# Antibody Fv design against Fusobacterium chorismate mutase

Target, chorismate mutase from Fusobacterium sp.: MKEELNLEEIRKDIDRIDREMAKLFEERMNVIMKVAEYKKINNMPVKDRAREERVLEKANHIIENKKYVSGFQKILRDIMDFSCELQDEELKK

Starting Fv, with each chain numbered sequentially: VH: EVQLVESGGGLIQPGGSLRLSCVVSGFTLSTYSISWIRQAPGKGLEWVSVIELSGSGQYADSVKGRFTISRDSSQNTLYLQMNSLRAEDTAVYYCARLAPEDGAWGQGTLVTVSS VL: DIQMTQSPSPLSASVGDRVTITCQASQDIDDDLNWYQQKPGKAPKLLIHDASTLQAGVPSRFSGSGSGTDFTFTISSLQPEDIATYYCQQSLSFPLTFGGGTKVEIK

Modelled complex:
């Protein structure tokens, strides 16, 4: 590949992407709090381990470059673990 | 083409041990959870175990403490170590990728536990 | 553990009949329910996931509905190749559990 690289332009792209990722993360957490409310009303457990595995497996369809799939799955697992912590705190109220 | 091929079934006495293998092809083993499901002759389907993406195993109560699921991604192979076998463990054992749009099952391997 | 109660079992019907199989979960599983078809000597085949979503390549005469605890699987017009045993399976939590199965036969 003979494309000229500009680190400052690359960093600007990363910064933009990071801001969008932060926005999507917040949106996801807001939606997860609705799931917590549903579970509280219906007396459901917070952890849905089998459903979590299915969510992670969807990365095999979403991510085109397959070398990124396992990395995305690791990150999403951490997001889901954090989501469970938030849900647990809500259900204890 | 996605394929899962089970092997290692056979006749074993109660109390014995057996290791099943599931060789996969056509997909990356470590990015899917894979389950063992069994079916006793003339009976319904029973989920036995899954290996999660993390490498942790989950087990049905009927096999917990006796069976261990594991994988070797370098050989594209999933294993089920079955110890302290009982007559009620007699079944065809399937390895299966249960992901909804990506479901795939092996043809099964028969395990018979009998004196 | 989530128990899945499936009915009827067995079921006899004529070619062209509408066939209905029901599945009841012991607790709310949202729409995390799958339907499998198993023909003699073969591994199960997933037909429907998330209660109502048809797998690619599955004929449109197959359908599913329901959420919560009560689910229905329908074959709108039974064909000879639909002779099989059908299983529901919840995918909400481990241990994953299957219904007892419904063997569909042509009378």

All structures and effects described here come from computational prediction of the binding interface, not from measurement.

## Heavy-chain CDR2 and the light-chain contacts with target Arg54

The first trial mutates heavy-chain Ser54, which has no consistent contact with the target, to Met. This is expected to enhance affinity, and the variant becomes the parent sequence. Met54 packs against target Gln73, Lys74 and Arg77, probably because its long, flexible side chain reaches nonpolar stretches of these residues that serine cannot.

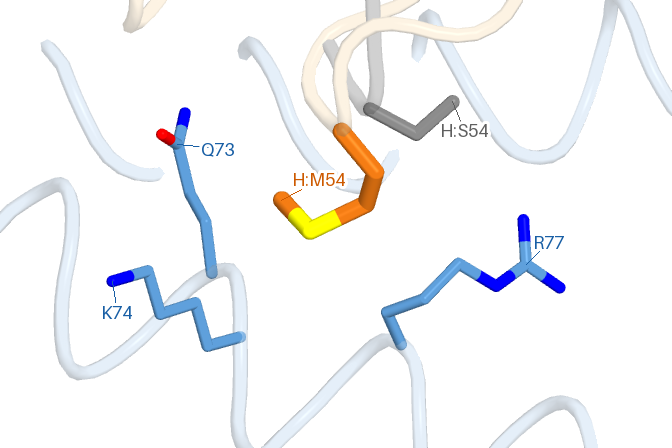
Heavy-chain Ser54 to Met beside target Gln73, Lys74 and Arg77, with the old side chain gray, the new one orange and the target blue. Throughout, dashed lines are the polar contacts of just the one model drawn; the text goes by what most predictions agree on, which may be fewer bonds.

The second trial combines light-chain Asp32 to Arg with light-chain Ser91 to Trp. Asp32 forms salt bridges with target Arg51 and Arg54, and Ser91 hydrogen-bonds to that same Arg54. The pair is predicted to be very harmful and is dropped. The complex cannot be placed with confidence, so the new contacts are unknown. Charge repulsion and crowding by the indole ring are both plausible causes.

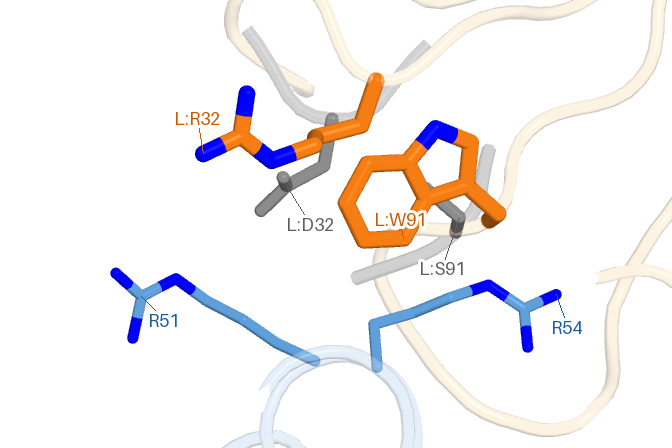
Light-chain Ser91 to Trp and Asp32 to Arg, with target Arg51 and Arg54.

The third trial changes only light-chain Ser91, the hydrogen-bond partner of target Arg54, to Asp. Predicted affinity hardly moves, so the parent sequence stays. Asp91 keeps the backbone hydrogen bond and adds packing and a salt bridge with the arginine. The cost of stripping water from the charges may cancel the gain.

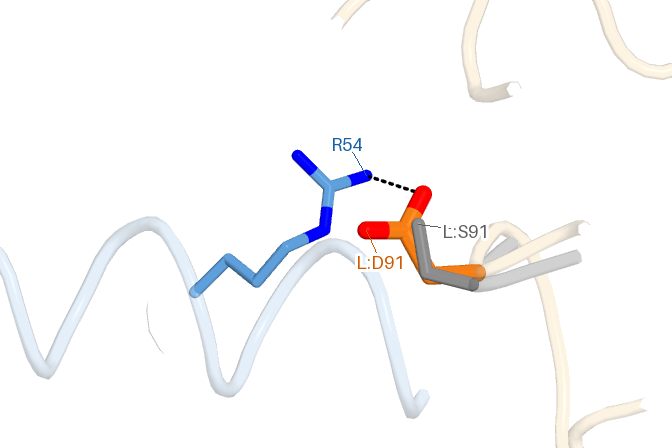
Light-chain Ser91 to Asp, with target Arg54.

The fourth trial repeats light-chain Ser91 to Asp alongside heavy-chain Leu53 to Ile and Gln58 to Tyr. Leu53 rests on target Glu53, Leu56 and Gln73, while Gln58 has no lasting contact. The combination is computed to be favorable, and all three mutations are carried forward. Ile53 now reaches target Glu57, Tyr58 hydrogen-bonds to target Arg49, and Asp91 again pairs with target Arg54. Since Asp91 is neutral alone, the gain probably involves one or both heavy-chain mutations.

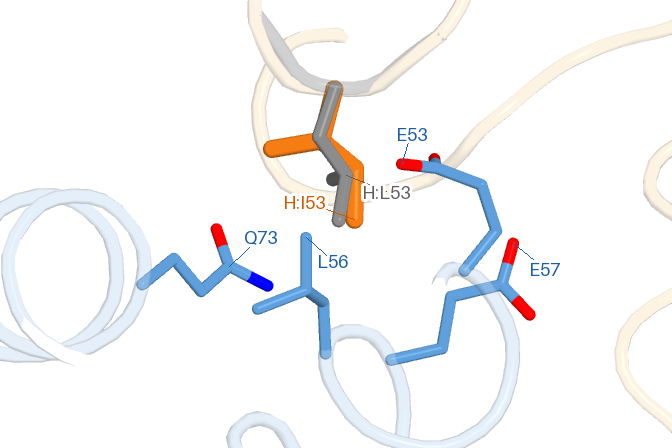
Heavy-chain Leu53 to Ile, with target Glu53, Leu56, Glu57 and Gln73.

## The CDR1 loops and heavy-chain position 58

The fifth trial pairs heavy-chain Tyr58 to Glu with light-chain Asp31 to Trp. Tyr58 hydrogen-bonds to target Arg49, and Asp31 only grazes target Arg51. These mutations are predicted to be harmless but bring no gain, and neither is kept. Glu58 finds no stable partner, and Trp31 remains at the margin. Unless the two effects cancel, the tyrosine's hydrogen bond seems to matter little.

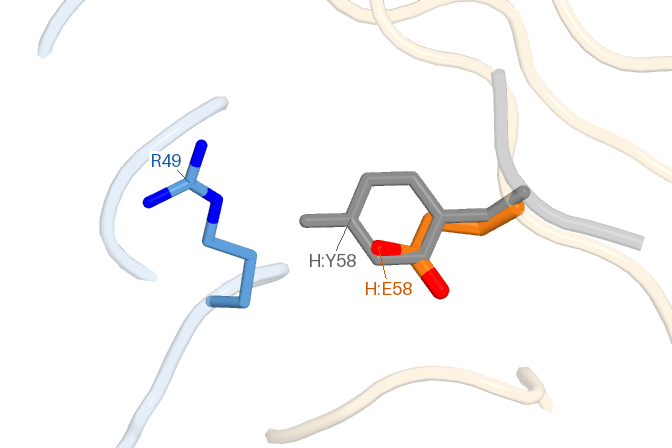
Heavy-chain Tyr58 to Glu, with target Arg49.

The sixth trial makes heavy-chain Thr31 to Pro and light-chain Asp32 to Phe. Thr31 hydrogen-bonds to target Asn60 and Gln73 and packs against Val69, Ser70 and Gln73, while Asp32 bridges to target Arg51 and Arg54. Together they are expected to reduce affinity and are set aside. Pro31 retains only the backbone hydrogen bonds, and Phe32 touches Arg51 without a charge to pair with it. Either loss could be responsible, and a new salt bridge from heavy-chain Glu101 to target Arg54 apparently does not compensate.

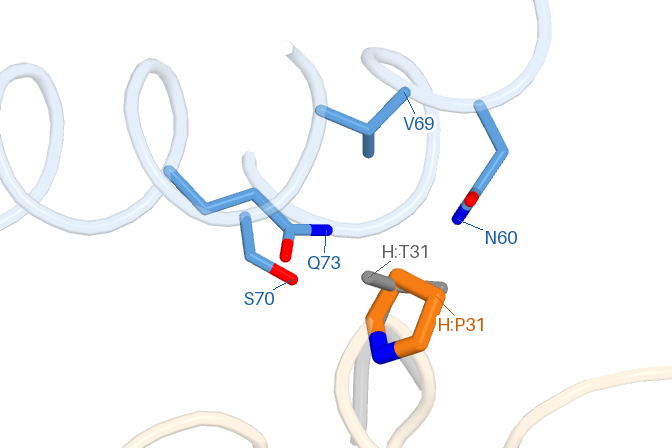
Heavy-chain Thr31 to Pro, with target Asn60, Val69, Ser70 and Gln73.

## Light-chain CDR3 and the target loop around Asp48

The seventh trial introduces light-chain Ser93 to Asp and Phe94 to Trp. Ser93 brushes target Ala50, and Phe94 lies against target Arg49, Ala50 and Glu53. The pair is predicted to be helpful and joins the parent sequence. Asp93 packs against target Asp48 and hydrogen-bonds to the backbone of Arg49, while Trp94 covers the same residues as the phenylalanine. Light-chain Leu92 also gains a backbone hydrogen bond to target Arg49, and light-chain Asp28 meets target Met44. The loop seems to seat more closely, though neither mutation can be credited alone.

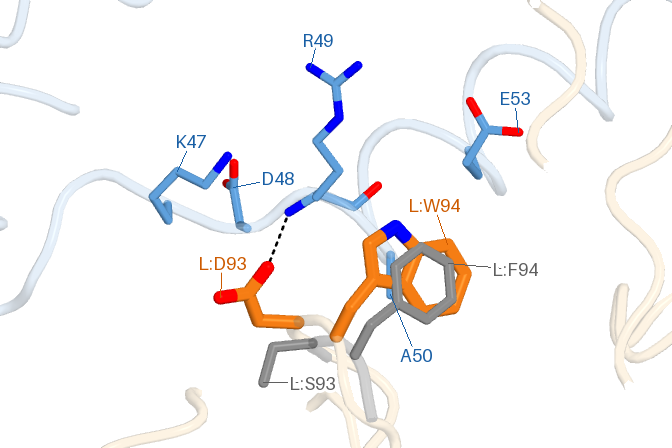
Light-chain Phe94 to Trp and Ser93 to Asp, with target Lys47, Asp48, Arg49, Ala50 and Glu53.

The eighth trial mutates light-chain Leu92 to Val. The leucine packs against target Asp48, and its backbone hydrogen-bonds to those of target Arg49, Ala50 and Arg51. Affinity is expected to stay about the same, and Leu92 remains. Valine preserves the packing and the bonds to Ala50 and Arg51, which suggests that a smaller aliphatic side chain can support much the same backbone pairing.

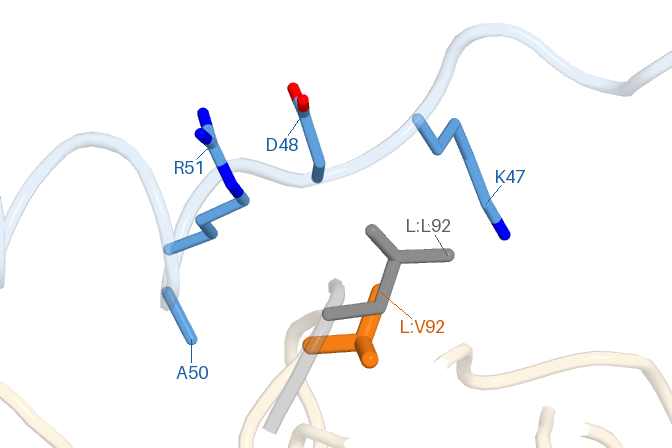
Light-chain Leu92 to Val, with target Lys47, Asp48, Ala50 and Arg51.

## Heavy-chain CDR2 and the two CDR3 loops

The ninth trial returns heavy-chain Ile53, which packs against target Glu53, Leu56, Glu57 and Gln73, to Leu. The reversal is computed to be unfavorable, so isoleucine stays. Leucine misses target Glu57, and heavy-chain Ser33 stops packing against target Glu53. The two side chains are isomers, so shape is the likely reason: branching close to the backbone appears to fit this helix better.

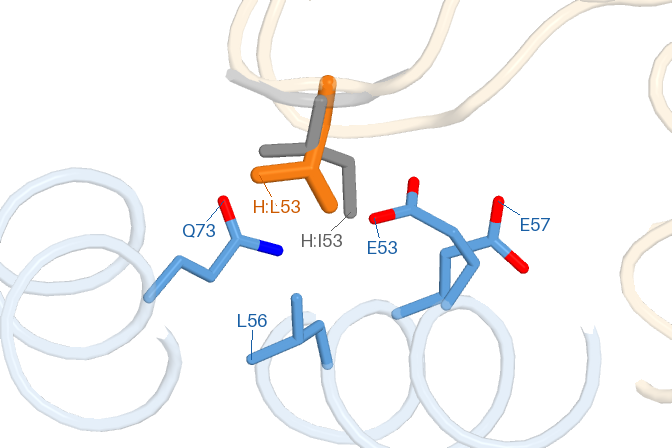
Heavy-chain Ile53 to Leu, with target Glu53, Leu56, Glu57 and Gln73.

The tenth trial combines heavy-chain Ile53 to Leu with heavy-chain Met54 to Ser and light-chain Trp94 to Phe. In the parent sequence, Ile53 and Met54 span target residues from Glu53 to Arg77, and Trp94 covers target Arg49, Ala50 and Glu53. A large drop in affinity is predicted, and the variant is discarded. Leu53 touches only target Leu56 and Gln73 with its side chain, Ser54 loses the methionine's contacts, and Phe94 keeps the tryptophan's partners. The drop exceeds that for Leu53 alone, consistent with the earlier benefit of Met54, while the share of Trp94 remains unclear.

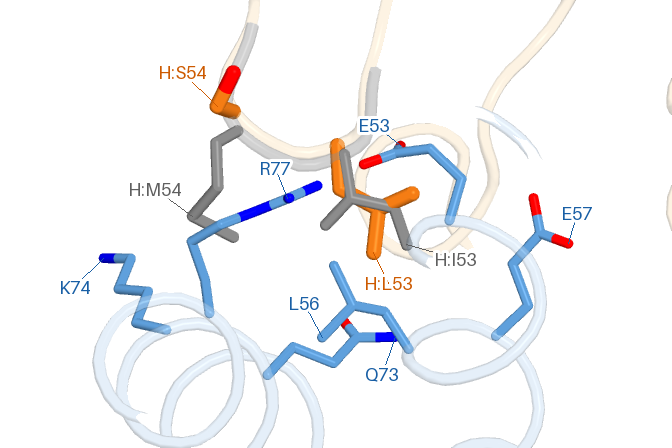
Heavy-chain Ile53 to Leu and Met54 to Ser, with target Glu53, Leu56, Glu57, Gln73, Lys74 and Arg77.

The eleventh trial changes heavy-chain Gly103, a CDR3 residue with no regular target contact, to Ser. The mutation is computed to be neutral and is not adopted. Serine also stays clear of the target, which probably explains the lack of effect.

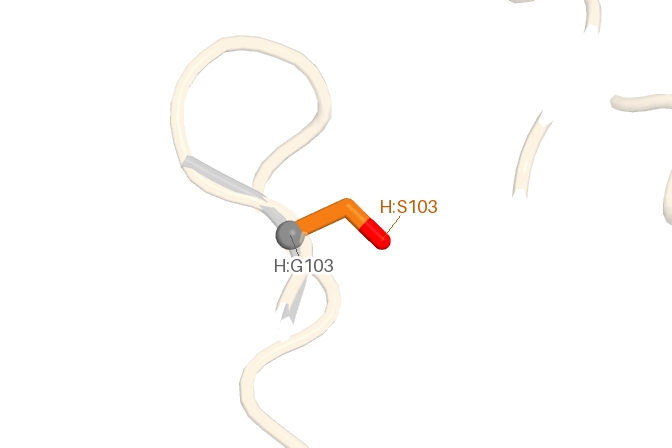
Heavy-chain Gly103 to Ser, with no target residue near enough to draw.

The twelfth trial makes heavy-chain Glu52 to Asp and light-chain Leu92 to Lys. Glu52 forms a salt bridge with target Arg49 and sits near the like-charged target Glu53, while Leu92 pairs its backbone with the target's. This variant is expected to reduce affinity sharply, leaving the parent sequence unchanged. Asp52 keeps the salt bridge but no longer packs against Arg49. Lys92 gains a salt bridge with target Asp48 yet loses the backbone hydrogen bonds. That lost pairing is a plausible cause, although the shorter acid may contribute too.

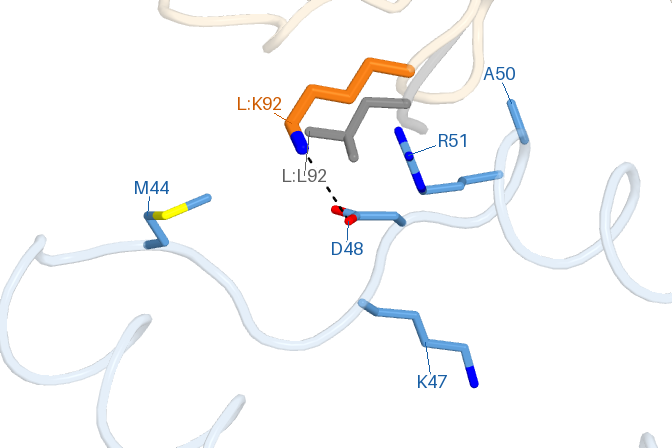
Light-chain Leu92 to Lys, with target Met44, Lys47, Asp48, Ala50 and Arg51.

## The target helix from Arg51 to His61 and the adjoining loop

The thirteenth trial combines heavy-chain Ala99 to Lys, heavy-chain Asp102 to Asn and light-chain Asp32 to Asn. Ala99 packs against target Glu57, Asp102 hydrogen-bonds to target His61, and Asp32 forms a salt bridge with target Arg51. The set is computed to be strongly unfavorable and is dropped. Lys99 only skims target Arg54 and Glu57, Asn102 loses hold of His61, and Asn32 offers Arg51 and Arg54 hydrogen bonds but no charge. All three mutations make the Fv more positive, which may suit this arginine-rich surface poorly.

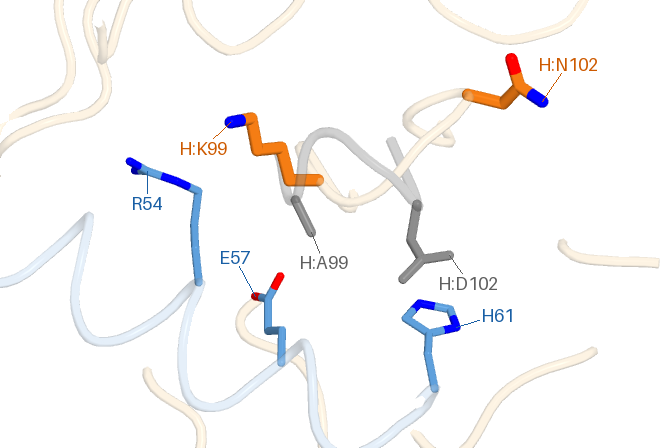
Heavy-chain Ala99 to Lys and Asp102 to Asn, with target Arg54, Glu57 and His61.

The fourteenth trial tests heavy-chain Ser33 to Ile and Glu101 to Val. Ser33 hydrogen-bonds to target Arg54 and Glu57 and packs against Glu53, whereas Glu101 has only marginal contact with target His61. The pair is predicted to be harmful and is not kept. Ile33 packs against the same three residues but loses the side-chain hydrogen bonds, and Val101 makes no stable contact. Heavy-chain Ala99 and Asp102 also lose packing. A nonpolar side chain among three charged target residues may be the problem, but the mutations are not tested separately.

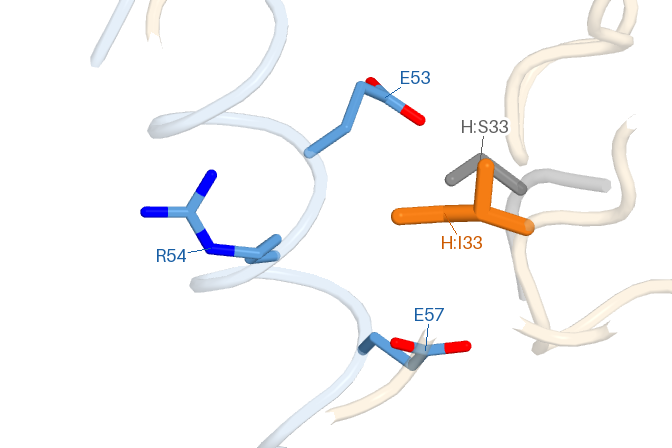
Heavy-chain Ser33 to Ile, with target Glu53, Arg54 and Glu57.

The fifteenth trial makes heavy-chain Ser30 to Ala, heavy-chain Ala99 to Glu and light-chain Leu92 to Phe. Ser30 grazes target Gln73, Ala99 rests on target Glu57, and Leu92 lies along target Asp48 to Arg51. Reduced affinity is expected, and the parent sequence stands. Ala30 remains peripheral. Glu99 leaves Glu57 and hydrogen-bonds to target His61, while heavy-chain Asp102 loses its own bond to that histidine. Phe92 loses the backbone bond to target Arg49, but so does the tolerated valine. This points tentatively to position 99, though the bulk of the phenyl ring may also matter.

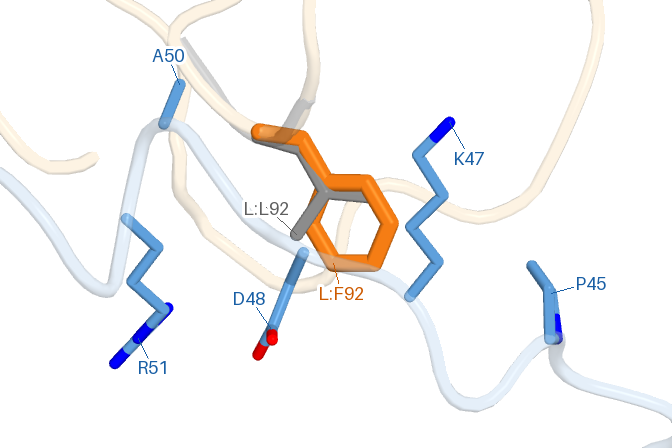
Light-chain Leu92 to Phe, with target Pro45, Lys47, Asp48, Ala50 and Arg51.

## The resulting interface

The best design comes from the seventh trial. It carries heavy-chain Leu53 to Ile, Ser54 to Met and Gln58 to Tyr, with light-chain Ser91 to Asp, Ser93 to Asp and Phe94 to Trp. It is predicted to bind far better than the starting Fv, with moderate confidence in the modelled interface.

Final sequence: VH: EVQLVESGGGLIQPGGSLRLSCVVSGFTLSTYSISWIRQAPGKGLEWVSVIEIMGSGYYADSVKGRFTISRDSSQNTLYLQMNSLRAEDTAVYYCARLAPEDGAWGQGTLVTVSS VL: DIQMTQSPSPLSASVGDRVTITCQASQDIDDDLNWYQQKPGKAPKLLIHDASTLQAGVPSRFSGSGSGTDFTFTISSLQPEDIATYYCQQDLDWPLTFGGGTKVEIK

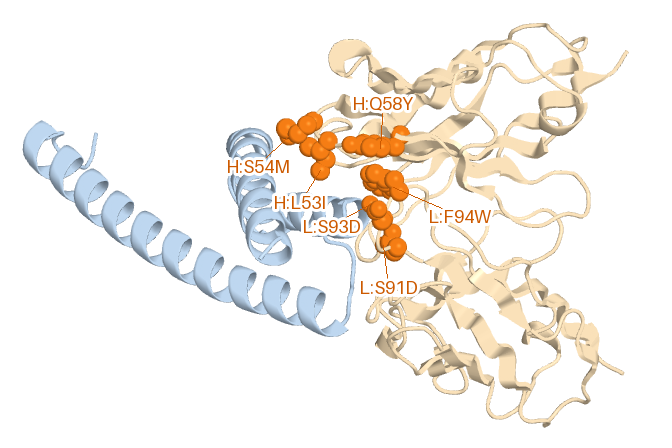
The whole final complex, with the target pale blue, the Fv pale orange and the side chains that differ from the start as orange spheres.

The predictions most clearly favor nonpolar packing from heavy-chain CDR2: a beta-branched Ile53 against target Leu56 and Glu57, and a long Met54 reaching target Gln73, Lys74 and Arg77. At the target loop around Asp48, they favor light-chain Asp93 and Trp94 as a pair, with Leu or Val at light-chain position 92 supporting backbone hydrogen bonds.

Evidence for the remaining contacts comes mostly from combined mutations. It favors acids facing the target's arginines, especially light-chain Asp32 at Arg51 and heavy-chain Glu52 at Arg49, while light-chain position 91 accepts Ser or Asp. Along the target helix, it favors small polar residues at heavy-chain Thr31 and Ser33, a compact heavy-chain Ala99, and heavy-chain Asp102 at target His61. The changes to avoid are adding positive charge near the arginines, replacing hydrogen-bonding side chains with nonpolar ones, and trading backbone pairing for a single salt bridge.